# A minibinder against sporulation thiol-disulfide oxidoreductase A

The surface covered by the binder was a strongly acidic patch on sporulation thiol-disulfide oxidoreductase A from Bacteroidota. It comprised parts of two helices, a loop bearing a methionine and a glycine, and the end of the chain. The binder, 69 residues long, laid two helices across it. All structures here were computed, so every effect on binding is a prediction rather than a measurement.

Target sequence: MKKLIILALLLVNIYAYSQNNLPSVNIFDLNGNIFNTDSIHNNGKPVIISFWATWCKPCIQELNAISDVYEEWQANTGVKLYAISIDDQRTSATVAGFVKGKNWPFIILKDTNQELKRLLGINNIPYVIILDSNRHIVWTHTSYSMGSEEEIINKVNEILNIKAE

Starting binder: MTPEEREKRRRYYARRVEEAKKELEVREQLIREAKAAGDDEEYAKALEQYNITEKGYEMFLAKLLALMQ

The two are predicted to dock like this:
Amino acid sequence: MKKLIILALLLVNIYAYSQNNLPSVNIFDLNGNIFNTDSIHNNGKPVIISFWATWCKPCIQELNAISDVYEEWQANTGVKLYAISIDDQRTSATVAGFVKGKNWPFIILKDTNQELKRLLGINNIPYVIILDSNRHIVWTHTSYSMGSEEEIINKVNEILNIKAE
Amino acid sequence: MTPEEREKRRRYYARRVEEAKKELEVREQLIREAKAAGDDEEYAKALEQYNITEKGYEMFLAKLLALMQ
């Protein structure tokens, strides 16, 4: 009886961690080099992951809005944003030039085969994931409307126990 | 908060308030167009998007007003 209870508690814990972890897959940096998602980190501080594409107007509106406030966000929280393009083989080559033209301060990666998108069950972009200090997925959000980027920083502050201003 | 930081945030939220006002005007036009077309589904969507944008406007305005006190 005690061994069955201990096993059941272990299975619940393993399942919970599996559901909340970022999948380990190889994607690409802007130079086309392999980048494994295990390397997405921020030294124990929160991470924002934003899934976007060059053809996604609301994604670009969101990232532009965040770009306007990102320096302040980093100064207050130490947060790091990875912007992961889901542009496929047909448009992936335009991503580097597109980002250069935007002067975005984010780390840009490419999920050209859309394997990370698929493993996370992402159907629509924009899609935002927040990782906590242990790299667990603690918040997700889809779509964008004016001002909804404030929800992202509010969640980051909540993770860090920083009161909203 | 330093006076310089406060003024930077005030300018930021003032700009976001004006952007939200302009977007609300666009959303109002979309509502009028959907109603004129008799498209009930598009009317409901346009109204929902207007209400979401209005919440963003109210949030930016509240933050701006708090910095002016």
């Amino acid at each position: 009886m005690k061994k069955l209870i201990i096993l059941a508690l272990l299975l619940v814990n393993i399942y919970a961690y599996s559901q909340n972890n970022l999948p380990s897959v190889n994607i690409f940096d802007l130079n086309g080099n392999i980048f494994n998602t295990d390397s997405i980190h921020n030294n124990g501080k929160p991470v924002i992951i934003s899934f976007w594409a060059t053809w996604c107007k609301p994604c670009i509106q969101e990232l532009n809005a965040i770009s306007d406030v990102y320096e302040e966000w980093q100064a207050n929280t130490g947060v790091k944003l990875y912007a992961i393009s889901i542009d496929d083989q047909r448009t992936s080559a335009t991503v580097a030039g597109f980002v250069k033209g935007k002067n975005w301060p984010f780390i840009i990666l490419k999920d050209t085969n859309q394997e990370l998108k698929r493993l996370l069950g992402i159907n629509n972009i924009p899609y935002v994931i927040i990782l906590d200090s242990n790299r667990h997925i603690v918040w997700t959000h889809t779509s964008y409307s004016m001002g909804s980027e404030e929800e992202i920083i509010n969640k980051v502050n909540e993770i860090l126990n920083i009161k909203a201003e | 908060m330093t006076p310089e930081e406060r003024e930077k945030r005030r300018r930021y939220y003032a700009r976001r308030v004006e952007e939200a006002k302009k977007e609300l005007e666009v959303r109002e036009q979309l509502i009028r167009e959907a109603k004129a077309a008799g498209d009930d589904e598009e009317y409901a969507k346009a109204l929902e998007q207007y209400n979401i944008t209005e919440k963003g406007y109210e949030m930016f305005l509240a933050k701006l007003l708090a910095l002016m006190q």

Binder helix 1 supplied R9, R15 and R16 to the target's carboxylates and Y12 to its V69, while the binder's E19 and E23 lay against target M146. Helix 2 brought M59 and F60 to the same loop region and K63 to the target's terminal E165. Each mutant was made from the running best, initially this design, and compared with it.

1. K63S shortened a helix 2 lysine that hydrogen-bonded to the backbone of target E165. The predicted call was weaker binding. The mutant could not be placed reliably on the target, so its contacts were unknown. Serine has neither the reach nor the charge of lysine, and either might have mattered beside an acidic chain end.

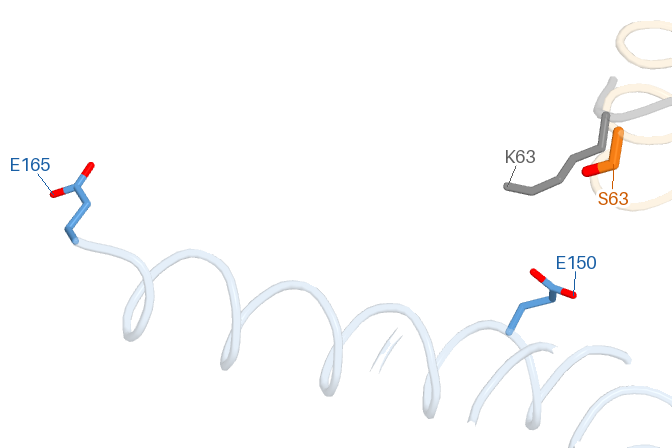
K63S near target E150 and E165, with the old side chain in gray, the new one in orange and target residues in blue. These views use one predicted model apiece and draw its polar contacts as dashes; the discussion ignores those that don't recur across predictions.

2. R9K+E19R altered two helix 1 residues: R9, which lay against target E72 and formed salt bridges with E72 and E165, and E19, which rested on target M146. Following these replacements, the binder was predicted to bind much more weakly. No dependable bound arrangement emerged. Extra positive charge was evidently not enough, although the damage could not be assigned to either replacement.

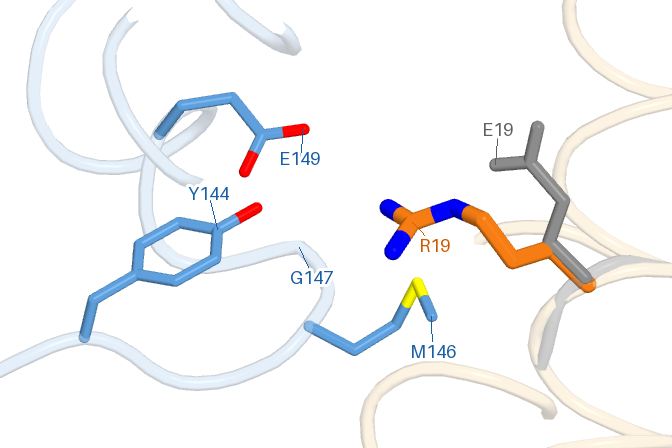
E19R, overlaid on the earlier design's pose, with target Y144, M146, G147 and E149.

3. M59F put an aromatic ring in place of the helix 2 methionine that lay over target G147 and E150. In the modelling, it appeared to compromise binding, and the binder's position became uncertain. A flexible methionine can mould itself to the backbone exposed at a glycine, which a rigid ring may have been unable to do.

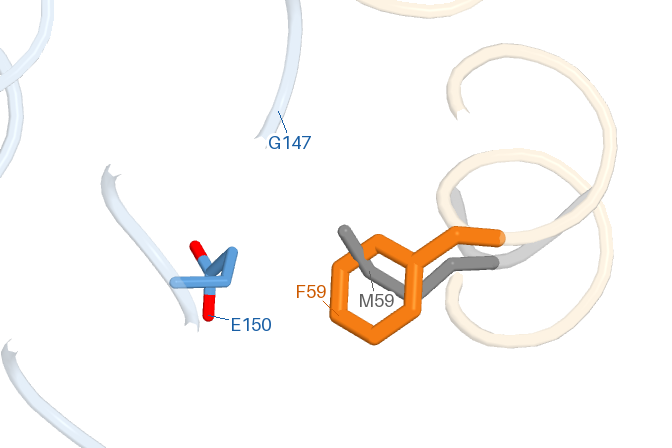
M59F beside target G147 and E150.

4. M59N+F60S replaced that methionine together with its neighbor F60, which covered target M146 and G147. The predicted result of taking on both was a large loss of binding. There was no trustworthy complex to inspect. Two small polar side chains probably removed much of the nonpolar surface that helix 2 offered the loop.

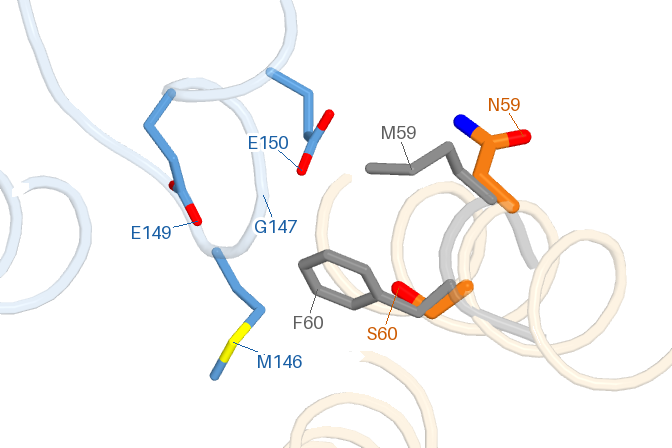
M59N+F60S, overlaid on the earlier design's pose, with target M146, G147, E149 and E150.

5. R9K+R16M changed the arginine bridging target E72 and E165 and the one paired with target E149. With these in place, predicted binding was far weaker than for the running best, and the docking was unresolved. Methionine cannot form a salt bridge, and lysine offers fewer hydrogen-bonding directions than arginine. Both pairs containing R9K had fared badly, but it was never tested alone.

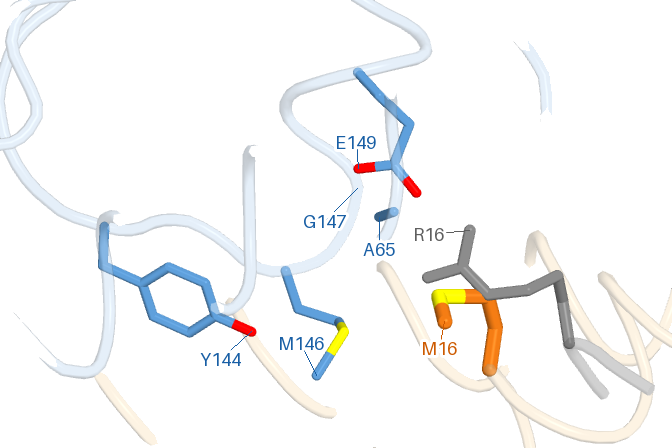
R16M among target A65, Y144, M146, G147 and E149.

6. E23Q neutralized a helix 1 glutamate that leaned on target M146. The computed outcome was a decline in binding, with no well-defined placement. The original contact did not explain this, since glutamine is almost the same shape. The carboxylate may have helped organize the binder itself.

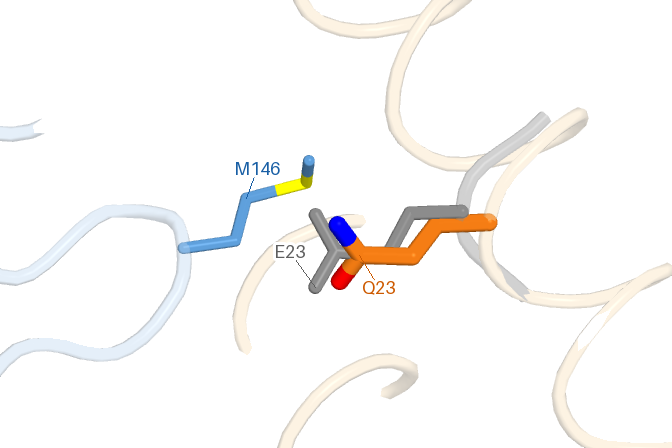
E23Q next to target M146.

7. Y12R exchanged the helix 1 tyrosine resting on target V69 for arginine. The predicted call was stronger binding. R12 lay along target D68 and V69 and made salt bridges with D68 and E72. Binder K8 now paired with target E71, and R16 reached both D68 and the backbone of A65, while the E19–M146 and K63–E165 contacts disappeared. Arginine probably suited this spot because its aliphatic stem could cover the valine while its tip engaged the flanking acids. Y12R was carried forward in the new running best.

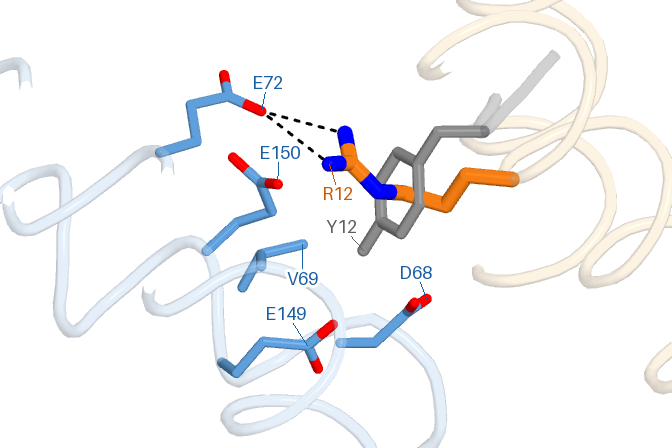
Y12R with target D68, V69, E72, E149 and E150.

8. M59R+F60M changed the two helix 2 residues lying on target M146, G147 and E150. Following these replacements, the binder was expected to bind more weakly. Its position could not be established, so there was no evidence that R59 found nearby E150. The loop seemed to prefer the original nonpolar pair, though the two effects were inseparable.

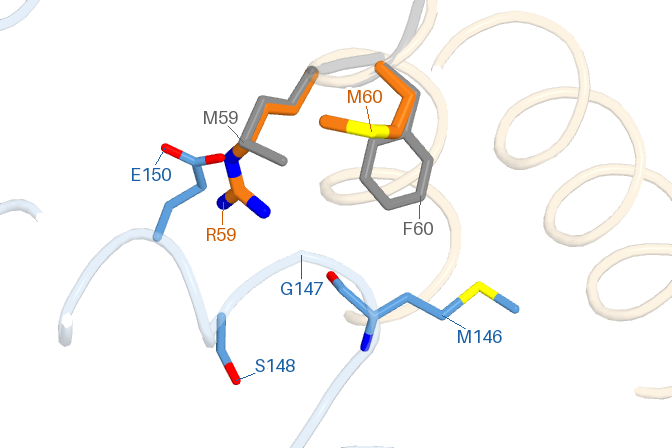
M59R+F60M, overlaid on the earlier design's pose, with target M146, G147, S148 and E150.

9. K22E reversed the charge of a helix 1 lysine that had no consistent contact with the target. In the calculations, it appeared to compromise binding severely, leaving no credible docked structure. Direct contacts offered no explanation. Repulsion from the acidic target was one possibility, and another was destabilization of a helix already carrying E18, E19 and E23.

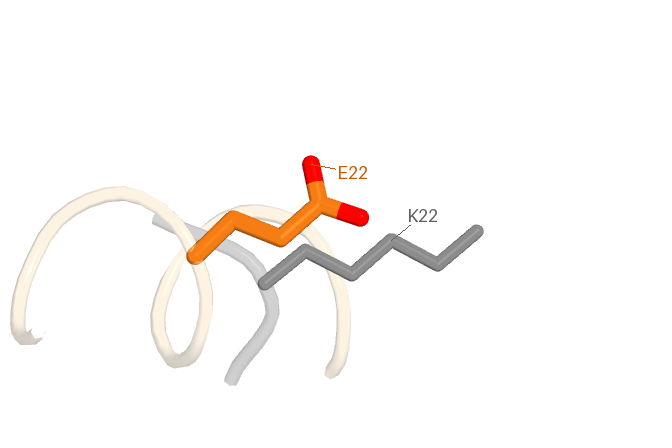
K22E, with no target residue close enough to be drawn.

10. R16L+I52V replaced an arginine that bridged target D68 and E149 and hydrogen-bonded to the A65 backbone, along with a helix 2 isoleucine that only grazed target S145. The predicted result of adopting both was a large loss of binding, and the complex was poorly defined. Leucine could make none of those polar bonds, so R16L was the likelier cause, though it was not isolated.

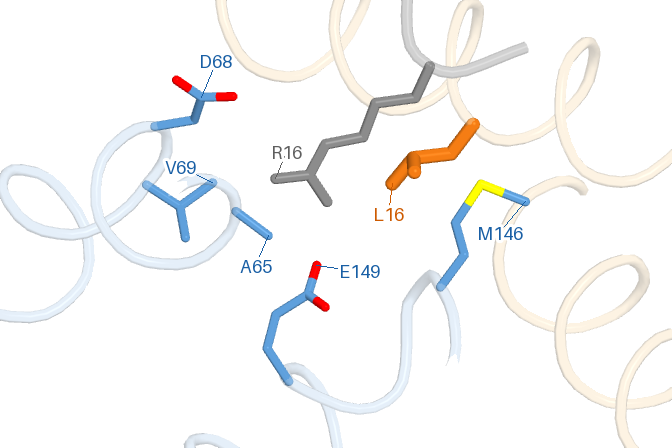
R16L among target A65, D68, V69, M146 and E149.

11. E23F placed a ring where the glutamate by now only brushed target M146. With it in place, predicted binding was far weaker than for the running best, and no reliable pose was found. Aromatic rings often sit well against methionine, but both replacements tried here had lost ground, again suggesting a role for the carboxylate that the contacts did not reveal.

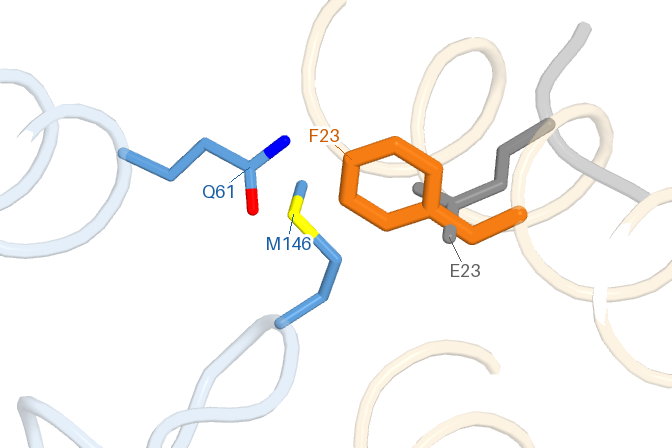
E23F with target Q61 and M146.

12. R12Y+D40E restored tyrosine where arginine engaged target D68, V69 and E72, and lengthened a helix 2 aspartate with no regular target contact. The computed outcome was a decline in binding. Y12 touched only V69, E40 made no lasting contact, and binder R16 lost its bonds to target A65 and D68. This largely mirrored mutant 7, pointing to the reversion as the probable cause.

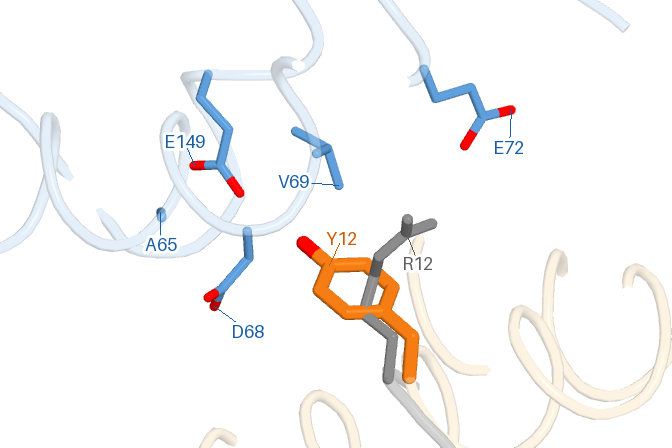
R12Y with target A65, D68, V69, E72 and E149.

13. R9H+T53Y changed the arginine paired with target E72 and E165 and a helix 2 threonine at the fringe of target M146. The predicted call was weaker binding. H9 kept just a hydrogen bond to E72, while Y53 and binder A20 settled against M146. R12 traded its salt bridges with D68 and E72 for one with target E150, and R16 released the A65 backbone. The added packing apparently did not repay the disrupted charge network.

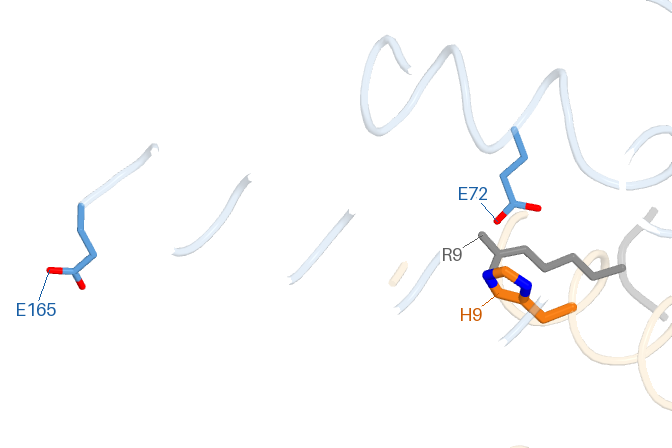
R9H with target E72 and E165.

14. G56Y added a large side chain at a helix 2 glycine that scarcely reached target M146. Following this replacement, the binder was predicted to bind more weakly. Y56 lay on target G147 and S148 and hydrogen-bonded to E151, but binder M59 lost G147, F60 lost M146, and R12 lost its salt bridge with D68. The ring seemed to have made its contacts by displacing its neighbors from the loop.

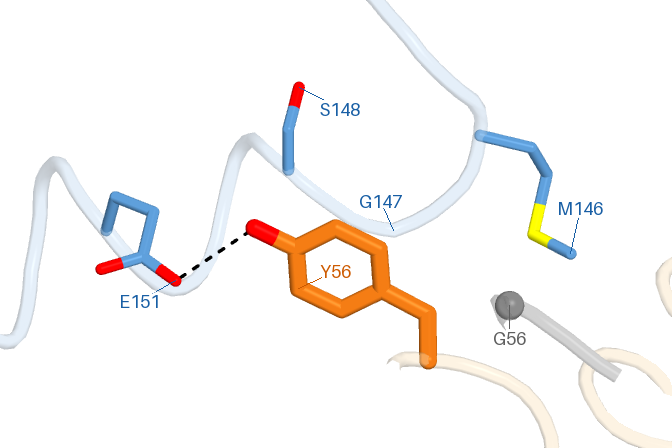
G56Y against target M146, G147, S148 and E151.

15. R12I substituted a branched hydrophobic residue for the arginine that covered target V69 and paired with D68 and E72. In the modelling, it appeared to compromise binding, and the binder had no settled position. As with tyrosine, a side chain suited to the valine alone presumably left the surrounding acids unsatisfied.

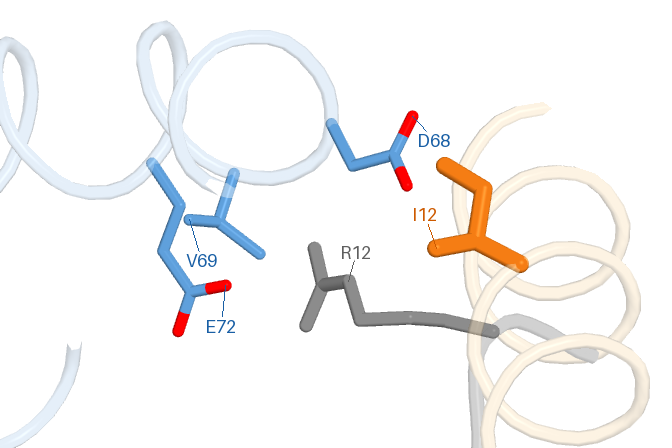
R12I with target D68, V69 and E72.

16. G56A+L61K put a methyl group on the glycine near target M146 and a charge at a helix 2 leucine with no sustained target contact. The predicted result of taking on both was an improvement in binding. A56 packed against M146, while K61 stayed out of the interface. Alanine may have filled a gap too small for tyrosine and steadied the helix, and lysine may have added long-range attraction. Their contributions were not separated, and both entered the running best.

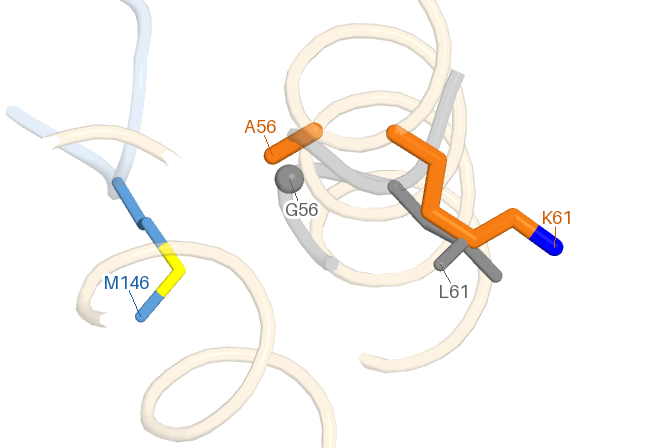
G56A+L61K, with target M146.

17. N51Q+L67A changed two helix 2 residues, neither in steady contact with the target. With these in place, predicted binding was stronger than for the running best. Neither new residue engaged the target, and binder R16 actually gave up its bonds to A65 and D68, so the contacts did not account for the gain. Glutamine favors helices more than asparagine does, which may have helped. Both replacements were kept.

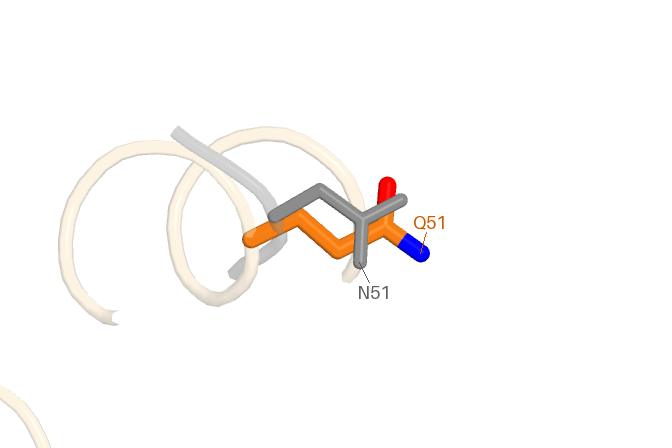
N51Q, with no target residue near enough to be shown.

18. R12Y+I52S replaced the arginine, which now lay on target D68 and V69, hydrogen-bonded to the D68 backbone and paired with E72, along with the isoleucine skimming target S145. The computed outcome was a steep decline in binding. Y12 still covered D68 and V69 and hydrogen-bonded to target E149, binder Y13 bonded to target E150, and S52 remained marginal. These hydrogen bonds apparently could not replace the salt bridge. The fall was larger than in mutant 12, so I52S or the changed background may also have contributed.

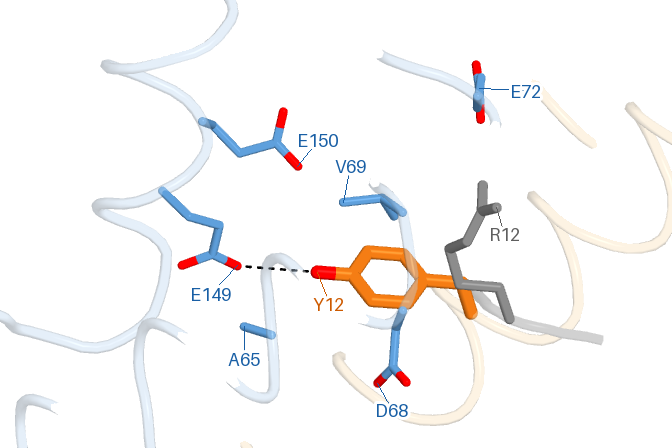
R12Y among target A65, D68, V69, E72, E149 and E150.

The best design overall was mutant 17, carrying Y12R+N51Q+G56A+L61K+L67A. Its interface was modelled with confidence, and its predicted binding was far better than that of the starting design.

Final binder: MTPEEREKRRRRYARRVEEAKKELEVREQLIREAKAAGDDEEYAKALEQYQITEKAYEMFKAKLLAAMQ

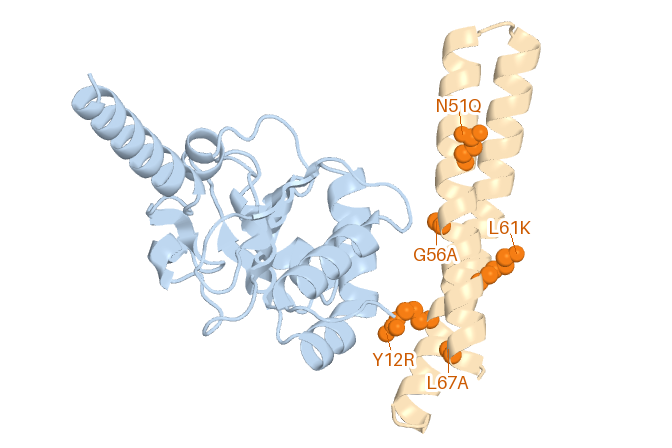
The final complex, with the target in pale blue, the binder in pale orange and the side chains that differ from the start as orange spheres.

The predictions favored a binder that met the target's acids with long basic side chains. In the final model, binder K8 paired with target E71, R9 with E72 and E165, R15 with D68, R16 with E149, and K63 with E150. The clearest preference was for arginine at binder position 12, where one side chain could cover target V69, bond to the D68 backbone and pair with E72. Every mutant that replaced R9 or R16 also fared worse, though always with a second replacement present.

At the target's M146–G147 loop, the predictions favored closely fitted nonpolar packing: a small alanine at binder position 56, a flexible methionine at 59 and phenylalanine at 60, with E23 retained beside M146. They argued against bulky rings at 23, 56 or 59, small polar residues at 59 and 60 together, shortening K63, and making position 22 acidic. New contacts tended not to help when they came at the expense of this packing or the salt bridges of helix 1.